Interviewer: The target is an ASCH domain-containing protein from Helicobacter: MAFIQKKLTMALKKQWFEAVKNGSKKYEIRPCTPYWEKRLSKSYDVIVFTLGYPKRNDLKRMVSKEFVGIKNVSKQELFELVSVEETAFIQKTFPHIHHFFLIVFDEWDKDFIL

The starting minibinder is: QSPIEKGKELLKEYLTPSQRERAAEIFQTIAESFEENFNYIMNNAPDYSEEDLRESLKELYEDFFADVLALIYAIRKADQ

Structure prediction before any mutation:
Amino acid sequence: MAFIQKKLTMALKKQWFEAVKNGSKKYEIRPCTPYWEKRLSKSYDVIVFTLGYPKRNDLKRMVSKEFVGIKNVSKQELFELVSVEETAFIQKTFPHIHHFFLIVFDEWDKDFIL
Amino acid sequence: QSPIEKGKELLKEYLTPSQRERAAEIFQTIAESFEENFNYIMNNAPDYSEEDLRESLKELYEDFFADVLALIYAIRKADQ
Repeated sequence: MAFIQKKLTMALKKQWFEAVKNGSKKYEIRPCTPYWEKRLSKSYDVIVFTLGYPKRNDLKRMVSKEFVGIKNVSKQELFELVSVEETAFIQKTFPHIHHFFLIVFDEWDKDFIL
Repeated sequence: QSPIEKGKELLKEYLTPSQRERAAEIFQTIAESFEENFNYIMNNAPDYSEEDLRESLKELYEDFFADVLALIYAIRKADQ
């Protein structure tokens, strides 16, 4: 039953999905807005990243990671933690946002069980 | 009424004309992303169960409006 293992599902554009899948993207980012504050205040065990909005059994368009936690960071702190490409995307997409939720997940523990 | 038309109404309701002008490019990016994903879902609809189709569209709609509200929130905060 889904309640026992709580999932956070997040759709990504192809660029970021591939970066999560290949390990180059270490964190996922959301703006500190009331919507995300509420959604990320819940407890999660697993984060599932999807390429777009696939049907539930399309595993090629999904990658699951262990959900570790949420950290509130300033824009300056964020840019020291993410790639140059991701920095540029965030500056273009959220030019007026000064605080972000850094979503931390564990890449290697789950991937080695295959 | 389409989600993009509702998004435009939200911009009009919560932002001044000057603020809407500043929001326009970012909103267009949000709307284009929505259209791309909506078209993907609908073009592949026969491959979805009814439940999966409903859930995928629900997630898409929620993500779209989360982005529109984040845009509105950010521009209003910048002017305070």

Designer: Every structure and outcome here is a computed prediction, unverified by measurement.

Interviewer: Does a candidate with the binder substitutions D47S, S56D and L60V bind more tightly or more loosely than the start?

Designer: Far more loosely, by prediction, so the start remains the current lead. In the binder's third helix, S56 hydrogen-bonds to the backbone of target Y53 and P54, and L60 rests against that tyrosine. D47, in the second helix, only grazes target K55. The candidate has no reliable placement. Aspartate may sit poorly beside backbone oxygens, and valine may be too short to reach the ring.

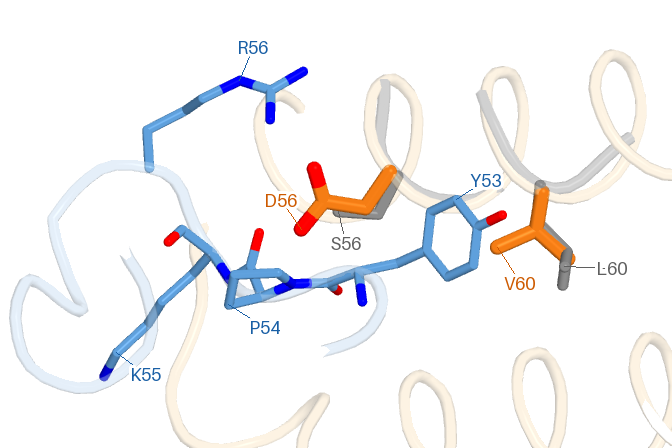
S56D and L60V overlaid on the earlier pose near target Y53 to R56, with old side chains gray, new ones orange and target residues blue. These views use one predicted model apiece and draw its polar contacts as dashes; the discussion ignores those that don't recur across predictions.

Interviewer: Should E55T and A70P go into affinity maturation?

Designer: Yes, they are predicted to boost binding, and this becomes the current lead. Both lie in the third helix. T55 brushes target R56, where glutamate had no lasting contact. A70 only skimmed target P31, T33 and I97, whereas proline's compact ring settles against T33. Binder L71 gains target H96, though binder Y73 and A74 lose contacts. Neither substitution can be credited alone.

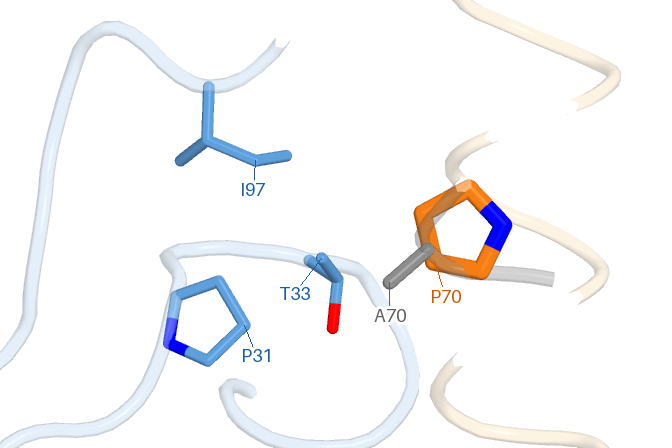
A70P beside target P31, T33 and I97.

Interviewer: Could N37R, D63S and A74M weaken the interaction?

Designer: Yes, a large weakening is predicted, so they are dropped. Binder N37 and D63 flank target Y53 from neighbouring helices, with D63 hydrogen-bonding to it, while A74 touches target H96. No dependable pose emerges. Serine may fall short of that hydrogen bond, or the longer arginine and methionine may crowd their sites.

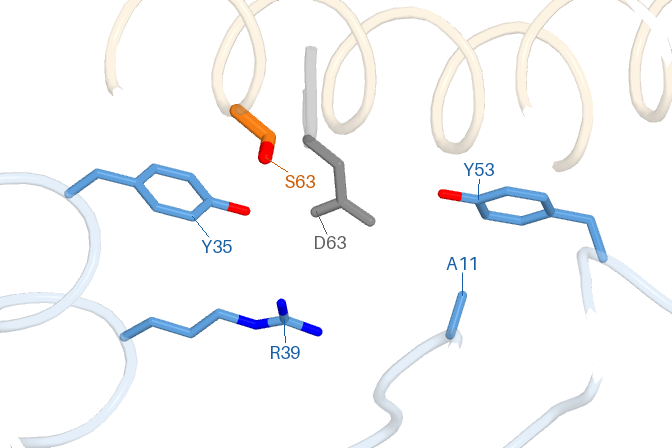
D63S among target A11, Y35, R39 and Y53.

Interviewer: Is binding tighter or looser with L60Y, D63M and P70H?

Designer: Much looser in the model, and the lead stands. L60 and D63 both hold target Y53, and P70 meets target T33. Where this candidate docks is uncertain, but methionine cannot reproduce aspartate's hydrogen bonding, and the new aromatic rings may need more room than is available.

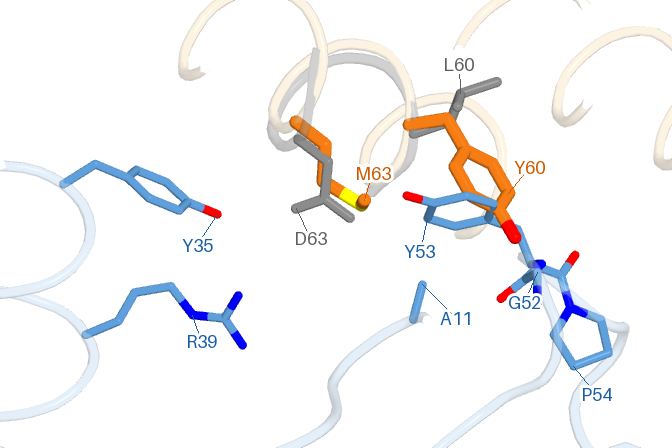
D63M and L60Y overlaid on the earlier pose near target Y35, R39 and Y53.

Interviewer: Do T55E, S56A and P70A belong in the maturation round?

Designer: No, they are expected to undermine binding. Restoring E55 and A70 gives up the light touch on target R56 and loosens the fit at target T33. A56 still lies against target Y53 but lacks serine's hydrogen bonds. Elsewhere, binder Y40 loses a hydrogen bond to target R61, while binder E51 gains a salt bridge to target R56. The reversions and S56A cannot be judged separately.

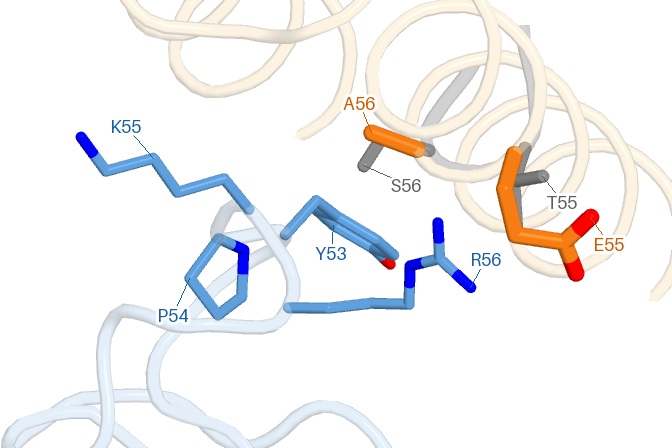
S56A and T55E beside target Y53, P54, K55 and R56.

Interviewer: Might E59R, L69E and A74D weaken the interaction?

Designer: Unlikely; they are predicted to strengthen it, and all three join the current lead. Along the third helix, R59 keeps glutamate's contact with target Y53 and adds a hydrogen bond to target T50. L69 had no stable partner, but E69 hydrogen-bonds to target T33 and the backbone of target Y35. A carboxylate plausibly suits this spot, since the start of a helix exposes backbone NH groups. D74 touches target I97 as well as H96. The pose also shifts, bringing binder P70 against target F94, so the gain cannot be pinned on one change.

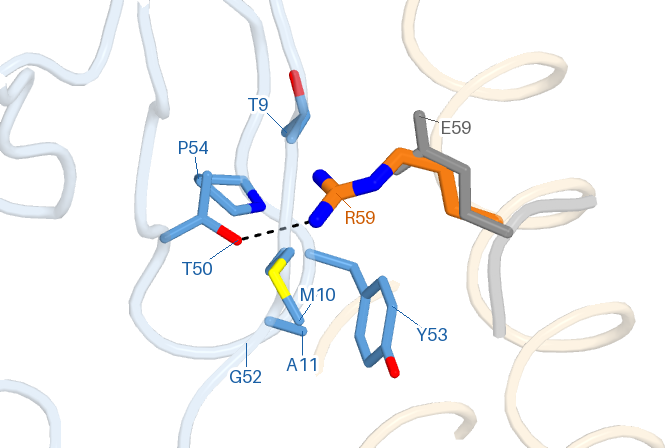
E59R near target T50, G52 and Y53.

Interviewer: Do S56A, R59H and P70Y make binding tighter or looser?

Designer: Far looser, as computed, so the lead is unchanged. A56 and H59 stay against target Y53, but the hydrogen bonds from both positions disappear. Y70 meets target F94 as proline did, while binder E69 loses its bond to the target Y35 backbone. The bulky tyrosine may disturb its neighbour, and histidine may be too short to reach target T50.

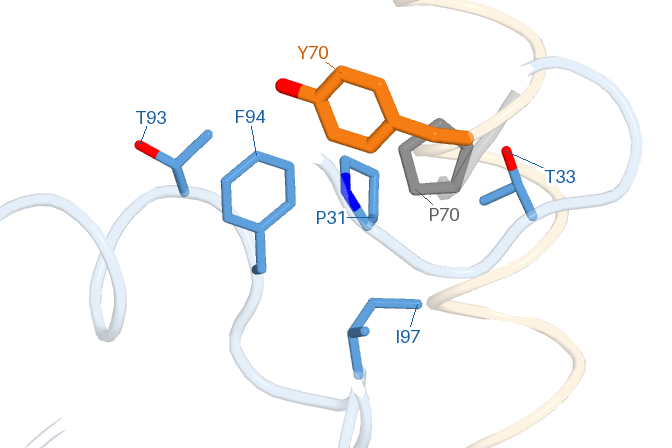
P70Y among target P31, T33, F94 and I97.

Interviewer: Should I41L, D47R and L60F be carried forward?

Designer: No, predicted binding falls sharply. In the lead, I41 and L60 both press on target Y53, and the backbone of D47 hydrogen-bonds to target K55. This candidate cannot be placed with confidence. Leucine and phenylalanine are still hydrophobic, so shape may matter around the tyrosine, though arginine near a target lysine could also be unfavorable.

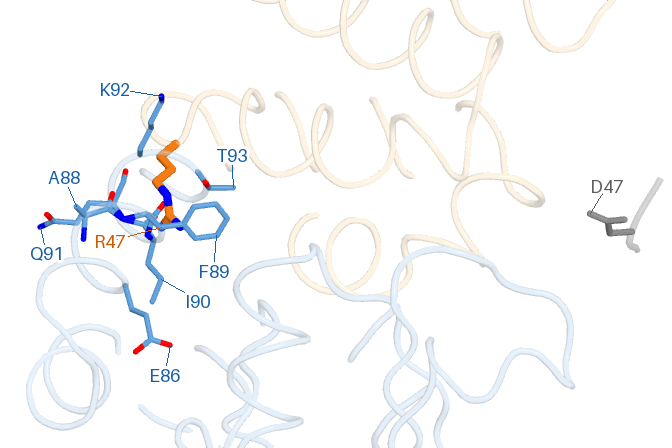
D47R overlaid on the earlier pose, with target E86 and A88 to T93 drawn.

Interviewer: Could Y48I, E69V and I75N loosen the binder's hold?

Designer: Yes, the model expects a much weaker hold, so they are discarded. Y48, in a binder loop, hydrogen-bonds to the backbone of target Y53 and covers target P54 and K55. E69 bonds to target T33 and Y35, while I75 has no regular partner. No clear binding mode remains, perhaps because isoleucine and valine side chains cannot supply those hydrogen bonds.

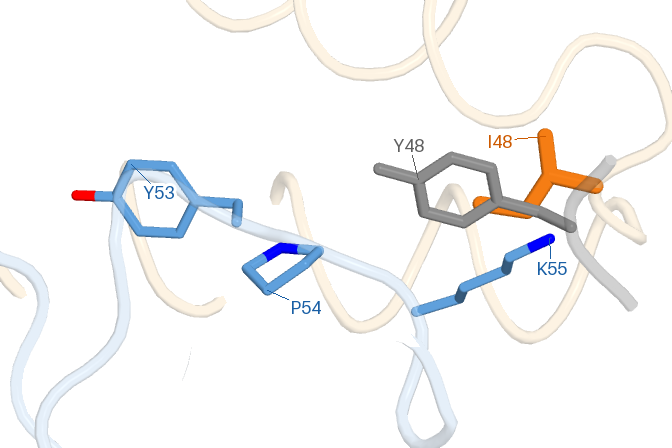
Y48I overlaid on the earlier pose beside target Y53, P54 and K55.

Interviewer: With E25D, Y48S and D52E, is binding tighter or looser than the lead's?

Designer: Looser, by prediction, and none is kept. In the second helix, the shorter D25 loses glutamate's salt bridge to target K92. S48 merely grazes target K55, giving up tyrosine's broad contact and hydrogen bond. D52 lay along target K55 and R56 and paired with the latter's charge, but E52 hardly reaches either. Keeping a charge does not seem enough when side-chain length changes.

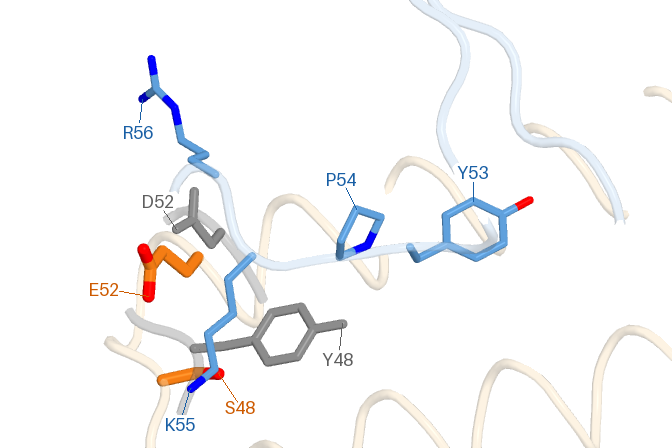
D52E and Y48S beside target Y53, P54, K55 and R56.

Interviewer: Should affinity maturation include E25L, E69F and P70F?

Designer: No, they are predicted to undermine binding severely. F70 spreads beyond target F94 to P31, T33 and I97. However, L25 loses the salt bridge to target K92, and F69 loses the hold on target T33 and Y35. Wider hydrophobic contact apparently does not compensate for those polar interactions.

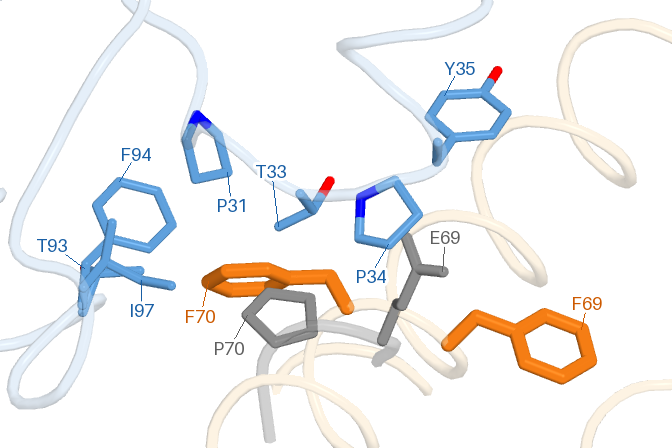
P70F and E69F near target P31, T33, Y35, F94 and I97.

Interviewer: Could D63I and Y73K weaken the interaction?

Designer: Yes, greatly, according to the model, so the lead stays. Isoleucine removes the carboxylate that hydrogen-bonds to target Y53, and lysine replaces a ring resting on target P34 with a flexible, charged chain. The candidate finds no convincing pose, and either loss could be responsible.

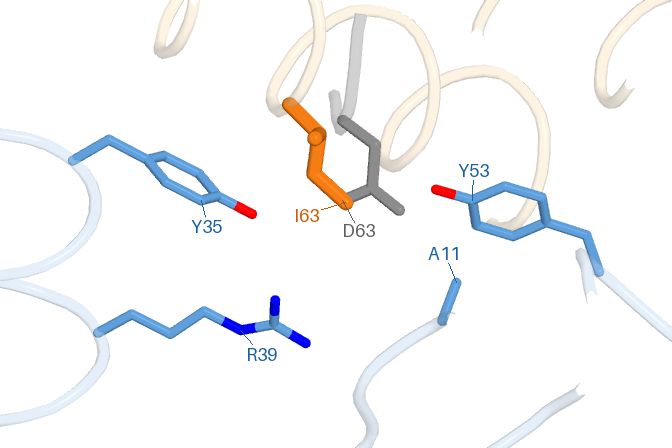
D63I among target A11, Y35, R39 and Y53.

Interviewer: Does the candidate with S2T and D67W bind more tightly or more loosely?

Designer: Far more loosely, the prediction says, and it is set aside. Neither S2, near the binder's amino terminus, nor D67, in its third helix, consistently touches the target, yet the docking becomes uncertain. The contacts do not explain this result.

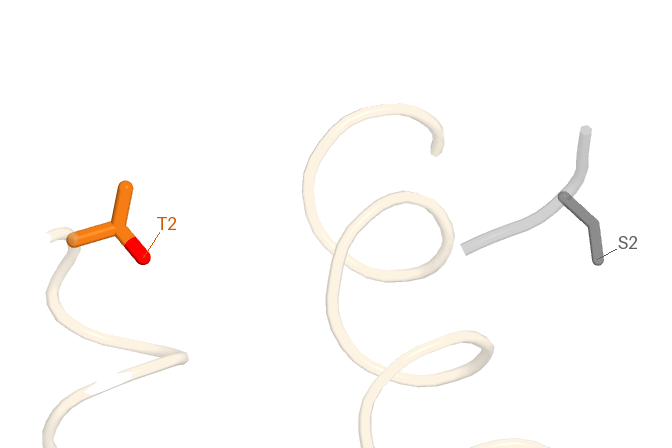
S2T overlaid on the earlier pose, with no target residue close enough to draw.

Interviewer: Are Y40A, E69A and D74T worth taking into maturation?

Designer: No, computed binding is much poorer. Y40 leaned on and hydrogen-bonded to target R61, and E69 engaged target T33 and Y35; neither alanine maintains a contact. T74 keeps target I97 but lets go of H96, and binder Y73 leaves target P34. Trimming these side chains probably weakens several separate patches at once.

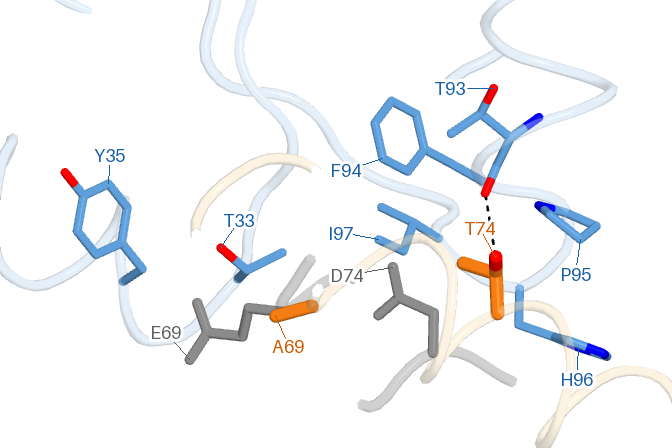
D74T and E69A near target T33, Y35, H96 and I97.

Interviewer: Might A31K, Y40W and S56A weaken binding?

Designer: Unlikely; stronger binding is predicted, making this the current lead. K31, like the alanine before it, has no steady partner on the target. W40 loses the hydrogen bond to target R61 but remains against it, and its larger ring may suit arginine's flat, positive group. A56 keeps contact with target Y53 without serine's hydrogen bonds, so those appear dispensable in this combination. Which substitution helps is unresolved.

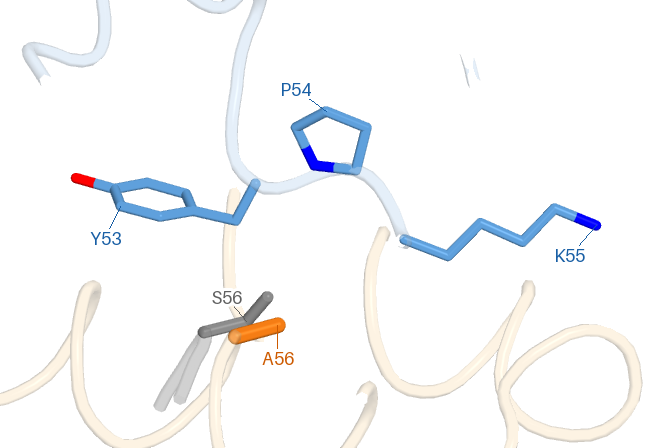
S56A beside target Y53, P54 and K55.

Interviewer: Is binding tighter or looser with N37W, D74W and A78Q?

Designer: Looser in the model, so the lead is retained. W37 extends from target Y53 to L51 and G52. But D74 in this lead nestles along target F94 to I97, hydrogen-bonding to the H96 side chain and the backbone of H96 and I97, whereas W74 only rests on H96. Q78 loses alanine's contact with that histidine, and binder E25 loses its bridge to target K92. These losses seem to outweigh the gains.

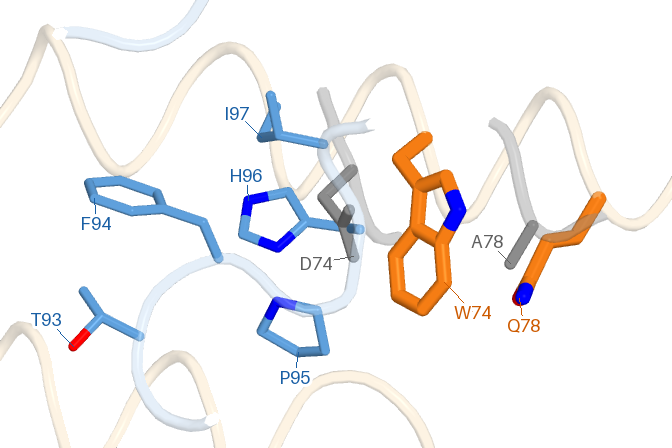
D74W and A78Q beside target T93 to I97.

Interviewer: Which design is best overall?

Designer: The one carrying A31K, Y40W, E55T, S56A, E59R, L69E, A70P and A74D. It is predicted to bind far better than the start, with a confidently modelled interface. Its sequence is: QSPIEKGKELLKEYLTPSQRERAAEIFQTIKESFEENFNWIMNNAPDYSEEDLRTALKRLYEDFFADVEPLIYDIRKADQ

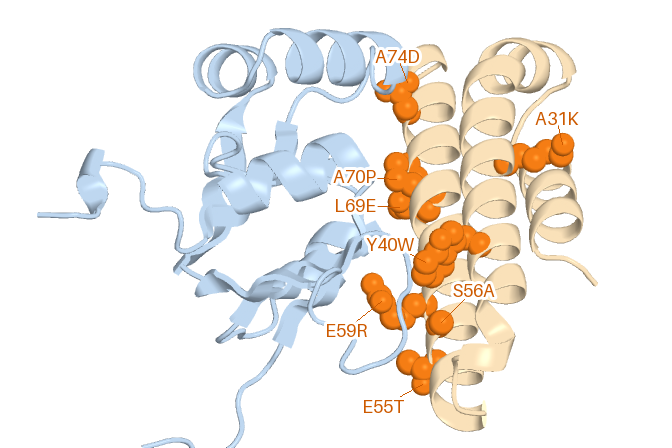
The whole final complex, with the target pale blue, the binder pale orange and side chains that differ from the start as orange spheres.

Interviewer: What does this target want from a binder?

Designer: The predictions favor a close fit around target Y53, built from binder N37, I41, A56, R59, L60 and a hydrogen-bonding D63, with R59 also reaching target T50. Nearby, they favor binder tyrosine at 48 over target P54 and K55, acidic E51 and D52 facing target R56, and an aromatic ring at 40 against target R61.

Further along the binder, they favor glutamate at 69 for target T33 and Y35, compact proline at 70 between target P31, T33 and F94, and aspartate at 74 for the target loop around H96. Binder Y73 covers target P34, and binder E25 pairs with target K92.

They argue against resizing binder L60, replacing Y48, D63 or E69, or putting aromatic bulk at 70 or 74. Because the substitutions come in groups, each of these preferences is an inference.